# Tuning a minibinder against an MXAN-0049 immunity domain protein

The starting design is a 66-residue minibinder that lays its first strand between target strands, pairing backbone to backbone, and rests a helix on the neighbouring surface. Its target is an Immunity MXAN-0049 domain-containing protein from Zoogloeaceae. All structures here are computed, and every verdict on binding comes from prediction, not measurement.

Target sequence: MSRLIDPNGAGLYAVSHFMTEFKTGHRFDADFVPPLVVQLDPELPNGKLPTFFESPAWIGTRSFHATLLAAGVANVEASPVEMHDDVNNRVIHDYLLLNIVGRVACVDMARSEIRSLGDGMNIIDRLVIDPARVPDLDLFVADEDTDCMIVSERLQRHIAAAGYGDIRFESLD

Starting binder: MKYYEIRSSDGQYTDETRIYDKIQRIYYLNKKREALKKLKEEVREKAKKDKRFSYLLDILKIILGE

Predicted structure:
Amino acid sequence: MSRLIDPNGAGLYAVSHFMTEFKTGHRFDADFVPPLVVQLDPELPNGKLPTFFESPAWIGTRSFHATLLAAGVANVEASPVEMHDDVNNRVIHDYLLLNIVGRVACVDMARSEIRSLGDGMNIIDRLVIDPARVPDLDLFVADEDTDCMIVSERLQRHIAAAGYGDIRFESLD
Amino acid sequence: MKYYEIRSSDGQYTDETRIYDKIQRIYYLNKKREALKKLKEEVREKAKKDKRFSYLLDILKIILGE
């Protein structure tokens, strides 16, 4: 499993570019300065890289972004990424930071498995949503936990048809 | 209409990574000390069973002033 880490390696207090929130459901902060610089974790296997990473943000291949655009998705902001692969002495530019602009309060809090941290902050272990709360939108994040990227069945089918072997879809019933 | 959460099979968002990301957001962006105390208790229990969580406990002790 591939993982992205802070290229400076200075720990929590010095990880400044990971402090910028990229999973807000809102447009990029006006003071964000691309590119986002990340490093492949040299301690993990660096075989075939994933179609997208889920941490520290959604960082997907240019091909994946193109698939979203071809499906008619209009609410993604894409920004350059510099991905350092020190094991193979290269910098990878094939990935984009994918900012989802769309935040929907749709989680069925009673049926979901949730660890509440207070003040509207949650870790959702098993996600269930109420579809009646979702507007006409194919791609969005959950307001109750913006780490949850949600797609409509229409978009799911389009992505599946593109033939990525490493994407999984979890039903939210 | 049906909906799905889209996930990466090779880059699966592990519980360790999820907790690390929440610590970053809560401390640096939101500064909610009570939420961090709850995470510290959870991480303490996880570290008893899985040593990969031990560094997260150390981080939480530092940021809570322990």

Each round makes substitutions in the baseline, the best binder so far.

1. What does Ile19Glu do in the binder's first helix? The isoleucine only grazes target Arg115 and Ile123. Predicted affinity rises, and this design becomes the baseline. The glutamate forms a salt bridge with target Arg115, though it also lies near target Asp125. A charged side chain probably suits this charged patch better than a hydrophobic one.

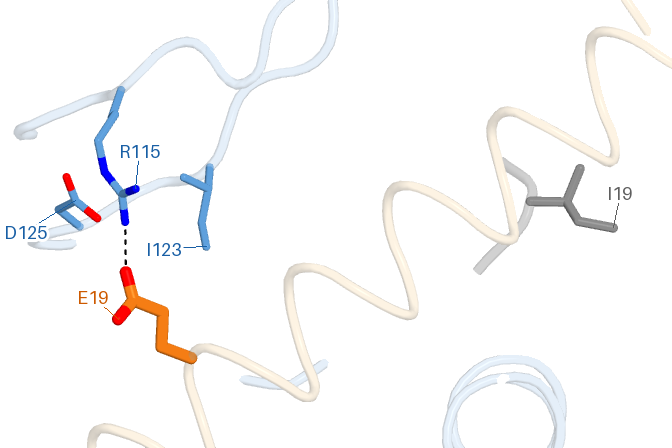
Ile19Glu beside target Arg115, Ile123 and Asp125, with the old side chain gray, the new one orange and target residues blue. Each close-up shows one of several predicted models, with close polar atoms joined by dashes; some don't hold up in repeat predictions, and the text doesn't count them.

2. How does Gln12Glu fare? This loop glutamine rests against target Met1. The substitution is predicted to be tolerated, with no gain, so the baseline stays. Glutamate keeps that contact and reaches target Pro45, but finds no charged partner.

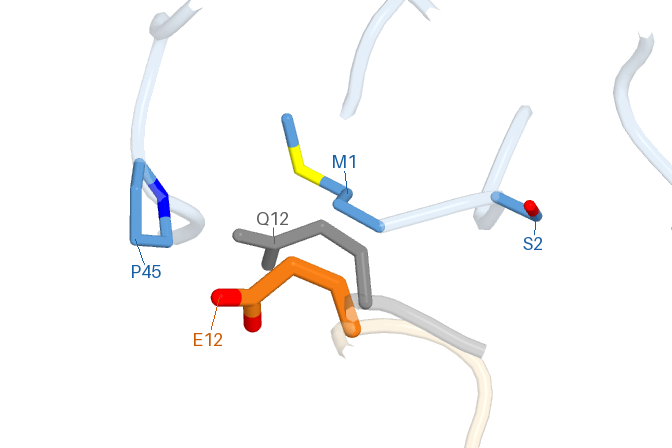
Gln12Glu with target Met1, Ser2 and Pro45.

3. What comes of Ser8Val, Gln12Asn and Asn30His? The strand serine hydrogen-bonds to the backbone of target Phe52, the glutamine touches target Met1, and the helix asparagine meets target Met121. Predicted binding barely moves, and none is kept. Valine gives up that hydrogen bond but adds packing on target Asp166, asparagine shifts to target Arg3 and Leu44, and histidine stays on Met121. The trades may roughly cancel.

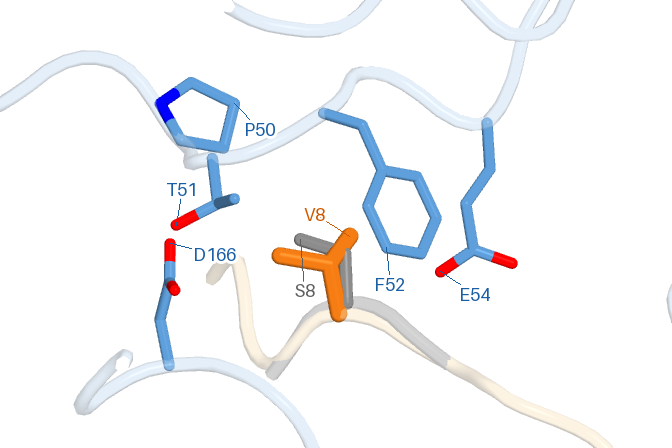
Ser8Val among target Phe52, Glu54 and Asp166.

4. What about Thr17Gln? This first-helix threonine has no consistent contact with the target. The predicted effect is neutral, leaving the baseline in place. Glutamine merely brushes target Arg3, probably too lightly to matter.

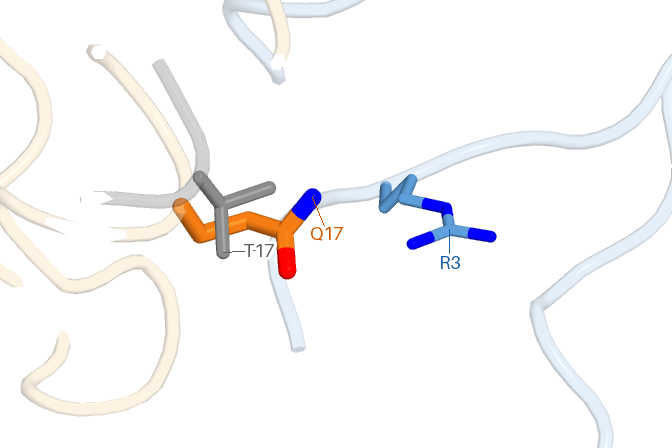
Thr17Gln near target Arg3.

5. How do Tyr4Phe, Ser8Glu and Leu29Ala combine? The strand tyrosine lies against target Glu153, Gln156 and Phe169, the serine against target Phe52 and Glu54, and the helix leucine against target Thr20. Predicted binding is weaker, and the set is dropped. Phenylalanine and alanine preserve their contacts, whereas the glutamate loses Phe52 and sits by the negative Glu54. Repulsion is a plausible cause, though it is not tested alone.

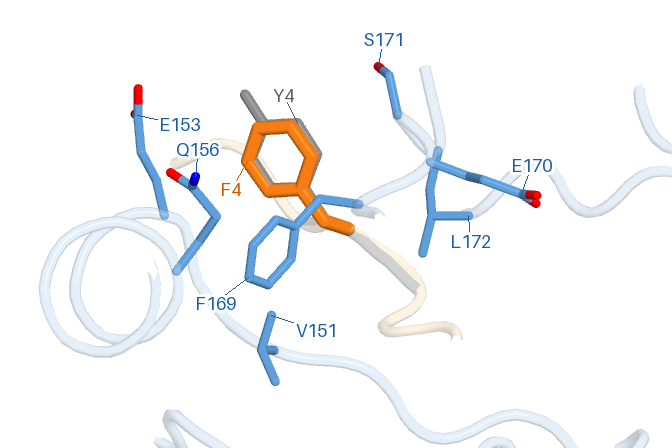
Tyr4Phe with target Glu153, Gln156 and Phe169.

6. What happens with Tyr4His and Ile6Trp? The tyrosine's partners include target Glu170, while the strand isoleucine fills a hydrophobic pocket lined by target Phe52, Phe64, Met149, Val151, Ile167 and Phe169. Predicted affinity falls sharply, so both are discarded. Histidine loses Glu170, tryptophan loses Val151, and binder Arg7 loses its salt bridge to target Glu54. The bulky indole may crowd the pocket and disturb the strand.

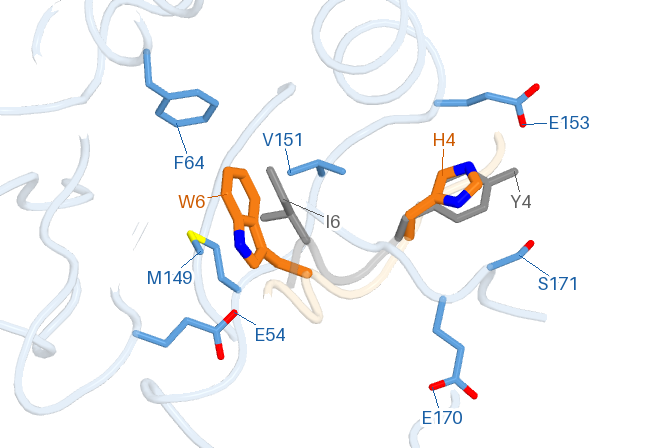
Ile6Trp and Tyr4His with target Glu54, Phe64, Val151 and Glu170.

7. Where do Lys2His, Glu5Tyr and Lys22Glu lead? The first lysine touches target Glu153, the strand glutamate contacts target Cys148 and Leu172, and the helix lysine forms salt bridges with target Asp145 and Asp147. The trio is predicted to be very damaging and is rejected. Histidine and tyrosine retain their packing, but the new glutamate faces both aspartates. Turning attraction into repulsion probably accounts for some of the loss.

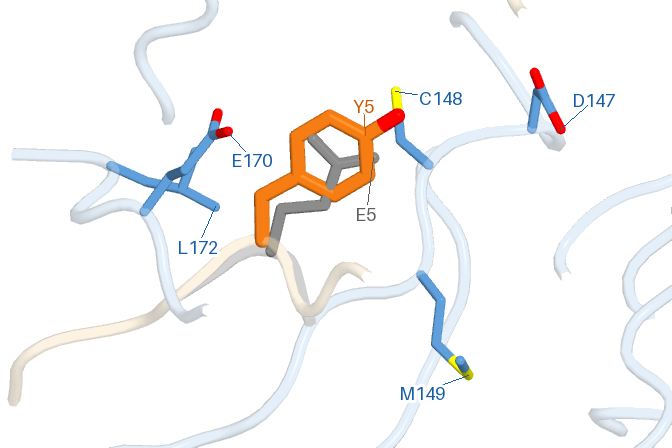
Glu5Tyr with target Cys148, Glu170 and Leu172.

8. What do Ile6Ser, Arg18Tyr and Gln24Leu bring? The isoleucine occupies the hydrophobic pocket, while on the helix the arginine pairs with target Asp147 and the glutamine touches target Leu12. Predicted affinity holds about level, and the baseline stands. Serine keeps the backbone bond to target Met149 but loses most pocket contacts, tyrosine scarcely reaches Asp147, and leucine moves onto target Met19. That new packing may compensate, but the contacts do not explain why so much can be lost so cheaply.

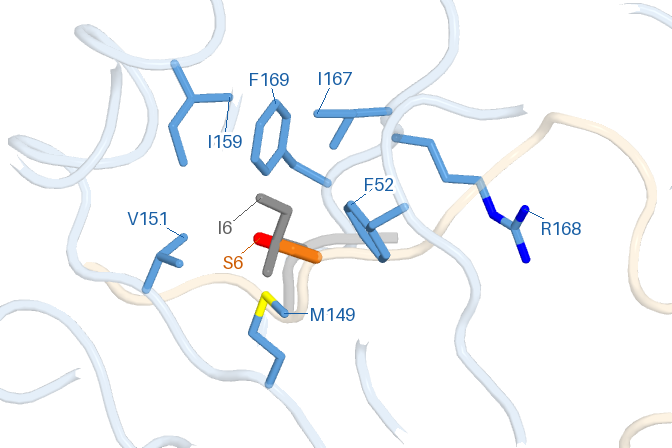
Ile6Ser with target Phe52, Met149, Val151 and Phe169.

9. How does the binder take Glu5Ser and Ser9Lys? The glutamate sits against target Cys148 and Leu172, and the loop serine hydrogen-bonds to target Asp166. The pair is expected to hurt, so neither is retained. The new serine loses Cys148, while lysine extends over target Ile167 and Arg168, and binder Arg7 stops packing on Arg168. Either substitution could be unsettling the strand.

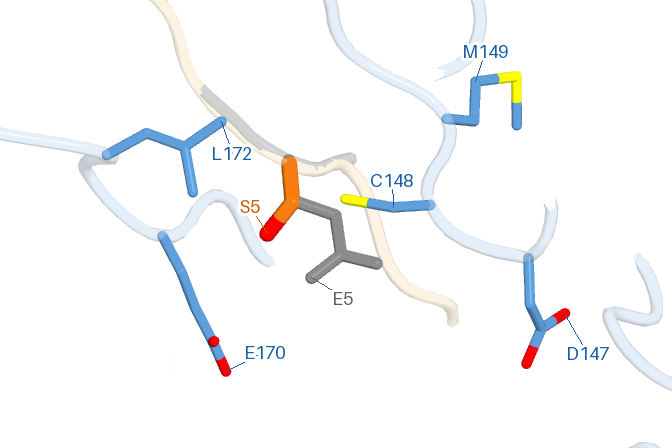
Glu5Ser with target Cys148, Glu170 and Leu172.

10. What follows from Tyr13Met, Asp15Gln and Arg25Val? The loop tyrosine covers target Glu54 and Ser55. On the helix, the aspartate forms a salt bridge with target Arg168, and the arginine touches target Met19 and hydrogen-bonds to target Thr146. The predicted effect is negative, and the baseline remains. Methionine keeps similar contacts, glutamine bonds to the backbone of target Ile124, and valine packs on target Ser16, Met19 and Met121. These may not repay the lost salt bridge and hydrogen bond.

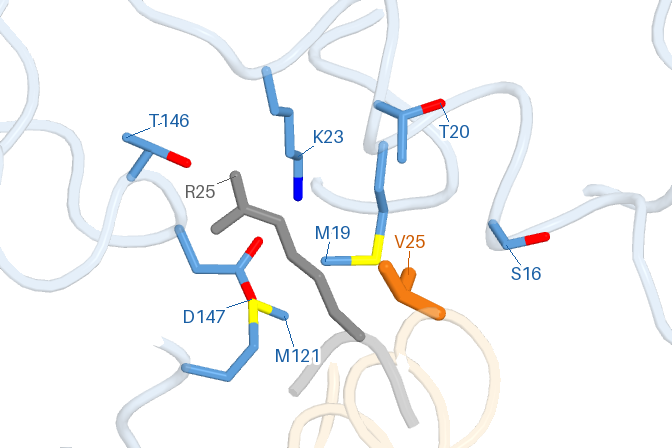
Arg25Val with target Ser16, Met19, Met121 and Thr146.

11. What does Glu5Lys do alone? Besides touching target Cys148 and Leu172, the glutamate lies near the like-charged target Glu170. Predicted affinity falls, and the lysine is not adopted. It removes the apparent repulsion but forms no salt bridge and loses Leu172. Since other replacements here keep Leu172 and also appear in designs predicted to be weaker, the contacts offer no simple explanation.

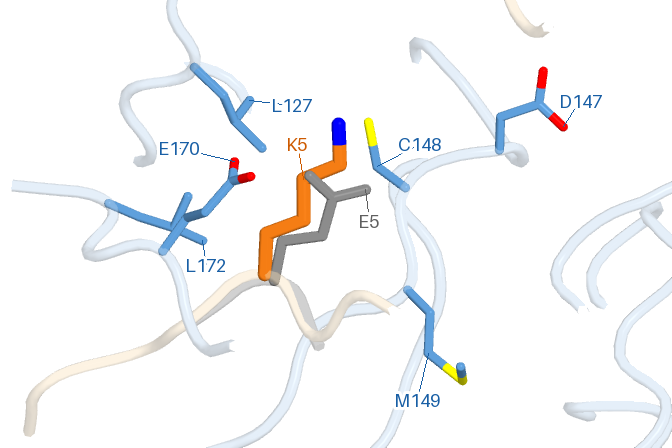
Glu5Lys with target Cys148, Glu170 and Leu172.

12. What of Arg7Met, Tyr27Trp and Lys31Met? The strand arginine forms salt bridges with target Glu54 and Glu170, the helix tyrosine rests on target Met121, and the loop lysine has no regular partner. Predicted binding is essentially unchanged, so the baseline carries on. Methionine at 7 loses the bridges but keeps its backbone pairing with target Arg168, tryptophan stays on Met121, and position 31 remains free. Binder Arg18 now pairs with Glu54, perhaps covering the loss.

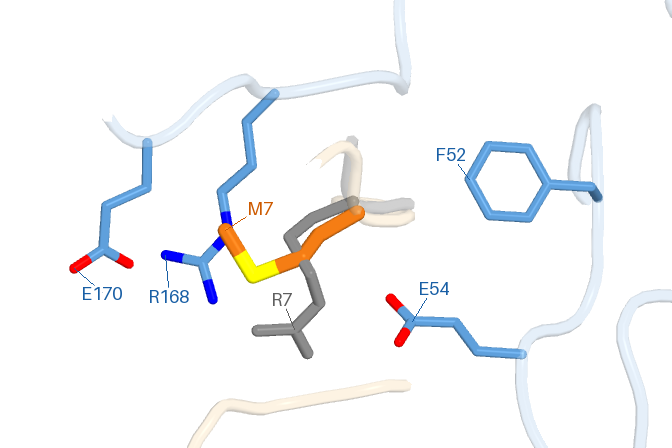
Arg7Met with target Glu54, Arg168 and Glu170.

13. How do Glu19Arg and Tyr28Val play out? The glutamate pairs with target Arg115, and the helix tyrosine contacts target Tyr13, Ser16 and Thr20. They are predicted to be tolerated without benefit and are set aside. Arginine takes target Asp125 as its salt-bridge partner, while valine loses only Tyr13. With both charges on offer, this patch seems to accept either sign.

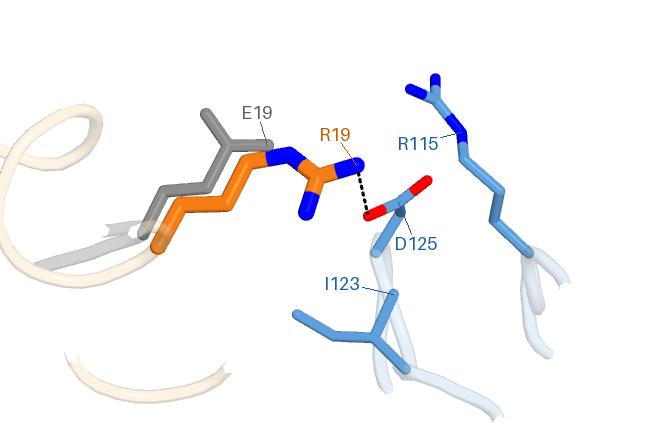
Glu19Arg with target Arg115, Ile123 and Asp125.

14. What is the effect of Gln24Ile and Tyr28Phe? The glutamine touches target Leu12, and the tyrosine spans target Tyr13, Ser16 and Thr20. Predicted binding is stronger, and both enter the baseline. Isoleucine and phenylalanine each settle against target Met19, leaving Leu12 and Tyr13 behind. Covering that methionine with nonpolar side chains is the likely advantage, although their separate shares are unknown.

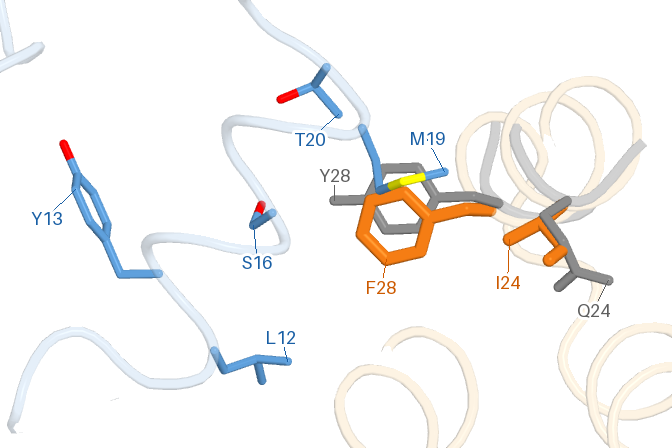
Tyr28Phe and Gln24Ile with target Leu12, Tyr13, Ser16, Met19 and Thr20.

15. What do Thr17Leu, Lys31Gly and Ser54Arg change? None of the old residues, in the first helix, a loop and the third helix respectively, contacts the target consistently. The set is predicted to be advantageous and becomes the baseline. Arginine forms a salt bridge with target Glu43, whose backbone also gains a hydrogen bond from binder Lys51. This may anchor the third helix, though the leucine and glycine, still without contacts, could help through the binder's own fold.

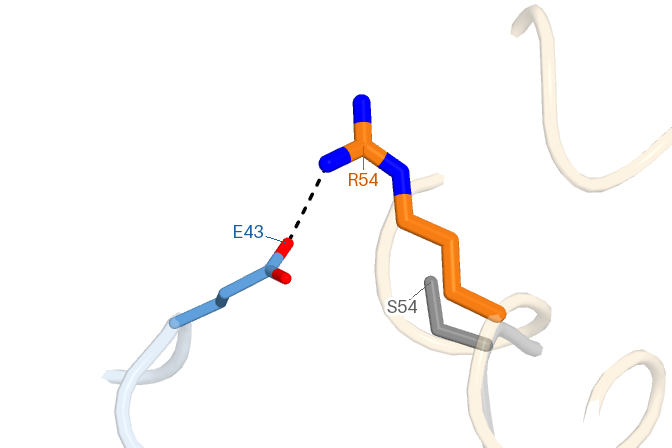
Ser54Arg with target Glu43.

16. How do Tyr3Gln, Arg18Tyr and Ile26Leu fare? The strand tyrosine nestles among target Ile129, Pro131, Val134, Phe140, Ile150 and Ser152. The arginine bonds to the backbone of target Asp147, and the helix isoleucine contacts target Leu117 and Met121. Predicted affinity drops, and all are abandoned. Glutamine loses Pro131, Phe140 and Ser152, the new tyrosine keeps the Asp147 bond, and leucine shifts to target Ile123. Poorer hydrophobic packing at positions 3 and 26 is a likely cost.

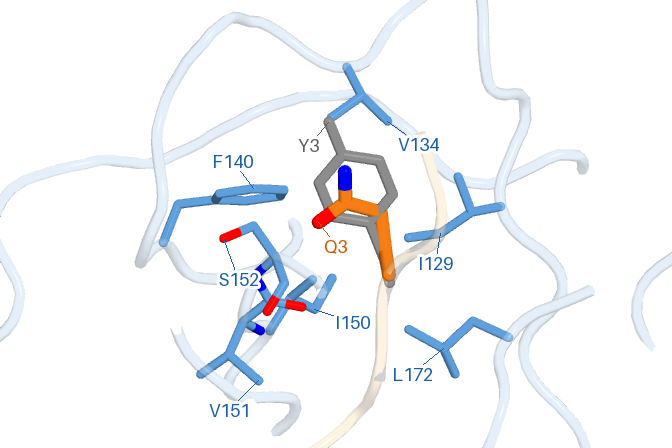
Tyr3Gln with target Ile129, Val134, Phe140 and Ile150.

17. What results from Glu5Asp, Ile6His and Ser8Val? The glutamate touches target Cys148 and Leu172, the isoleucine fills its pocket, and the serine hydrogen-bonds to target Thr51, Phe52 and Asp166. The combination is expected to hurt badly and is not kept. Aspartate preserves its packing, but valine loses those hydrogen bonds. Histidine loses target Phe64, Val151 and Ile159, along with the backbone bond to target Met149. As with tryptophan, a rigid ring may fit this pocket poorly.

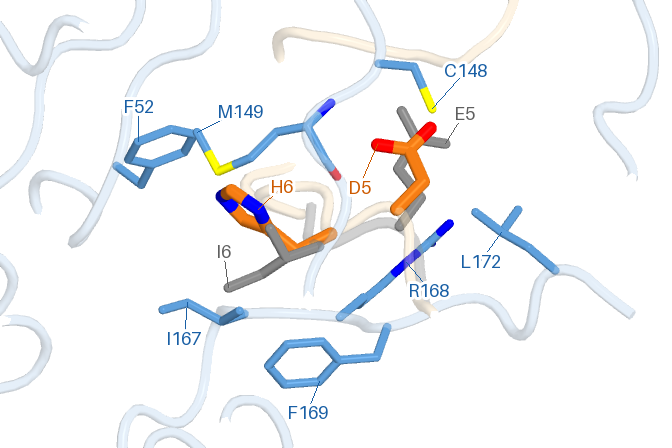
Ile6His and Glu5Asp with target Phe52, Cys148, Met149 and Leu172.

18. What does Ser9Arg do? In this baseline, the loop serine only skims target Pro50, Asp166 and Arg168. The predicted effect is negligible, so the baseline holds. Arginine gains packing and a backbone bond with Asp166 but approaches the positive Arg168, and binder Ser8 loses hydrogen bonds. Gains and losses appear to balance.

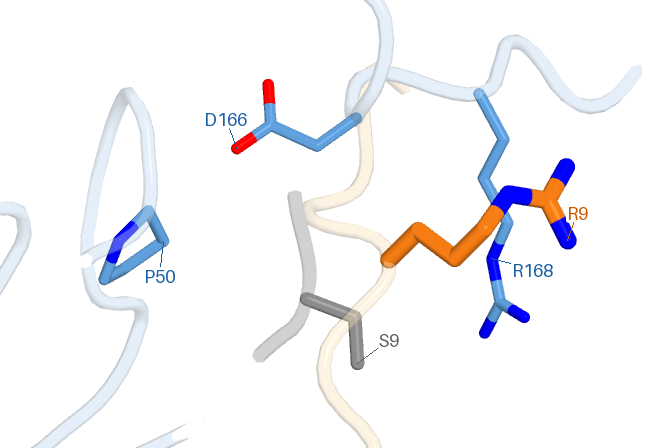
Ser9Arg with target Pro50, Asp166 and Arg168.

The best design overall comes from round 15 and carries Thr17Leu, Ile19Glu, Gln24Ile, Tyr28Phe, Lys31Gly and Ser54Arg. Its predicted binding is far stronger than the starting design's, and its interface is modelled with confidence.

Final binder: MKYYEIRSSDGQYTDELREYDKIIRIYFLNGKREALKKLKEEVREKAKKDKRFRYLLDILKIILGE

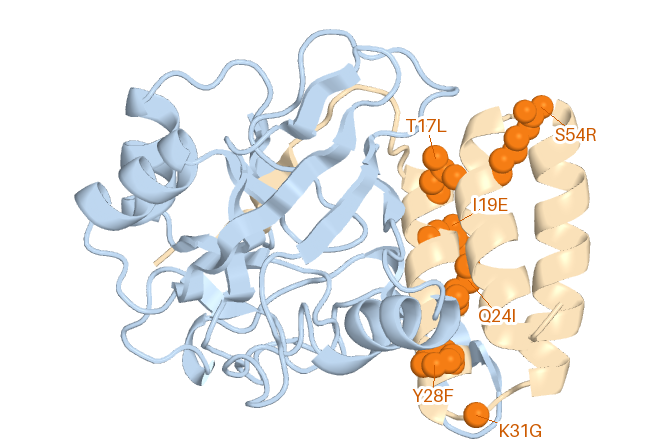
The final complex, with the target pale blue, the binder pale orange and side chains that differ from the start as orange spheres.

For this target, the predictions favor a binder strand paired with the backbone of target Met149, Val151, Arg168, Glu170 and Leu172. Along it, they support tyrosine at binder position 3 for the hydrophobic patch around target Phe140, glutamate at 5, and isoleucine at 6 for the pocket by target Phe52 and Phe169. On the helices, they favor a charged residue at 19, lysine at 22 facing target Asp145 and Asp147, nonpolar residues at 24 and 28 by target Met19, and arginine at 54 reaching target Glu43.

They argue against lysine at binder position 5, rings at 6, and acidic residues at 8 or 22, where the target is already negative. Only the substitutions at 19 and 5 among these have support from single changes; the other preferences are inferred from combinations.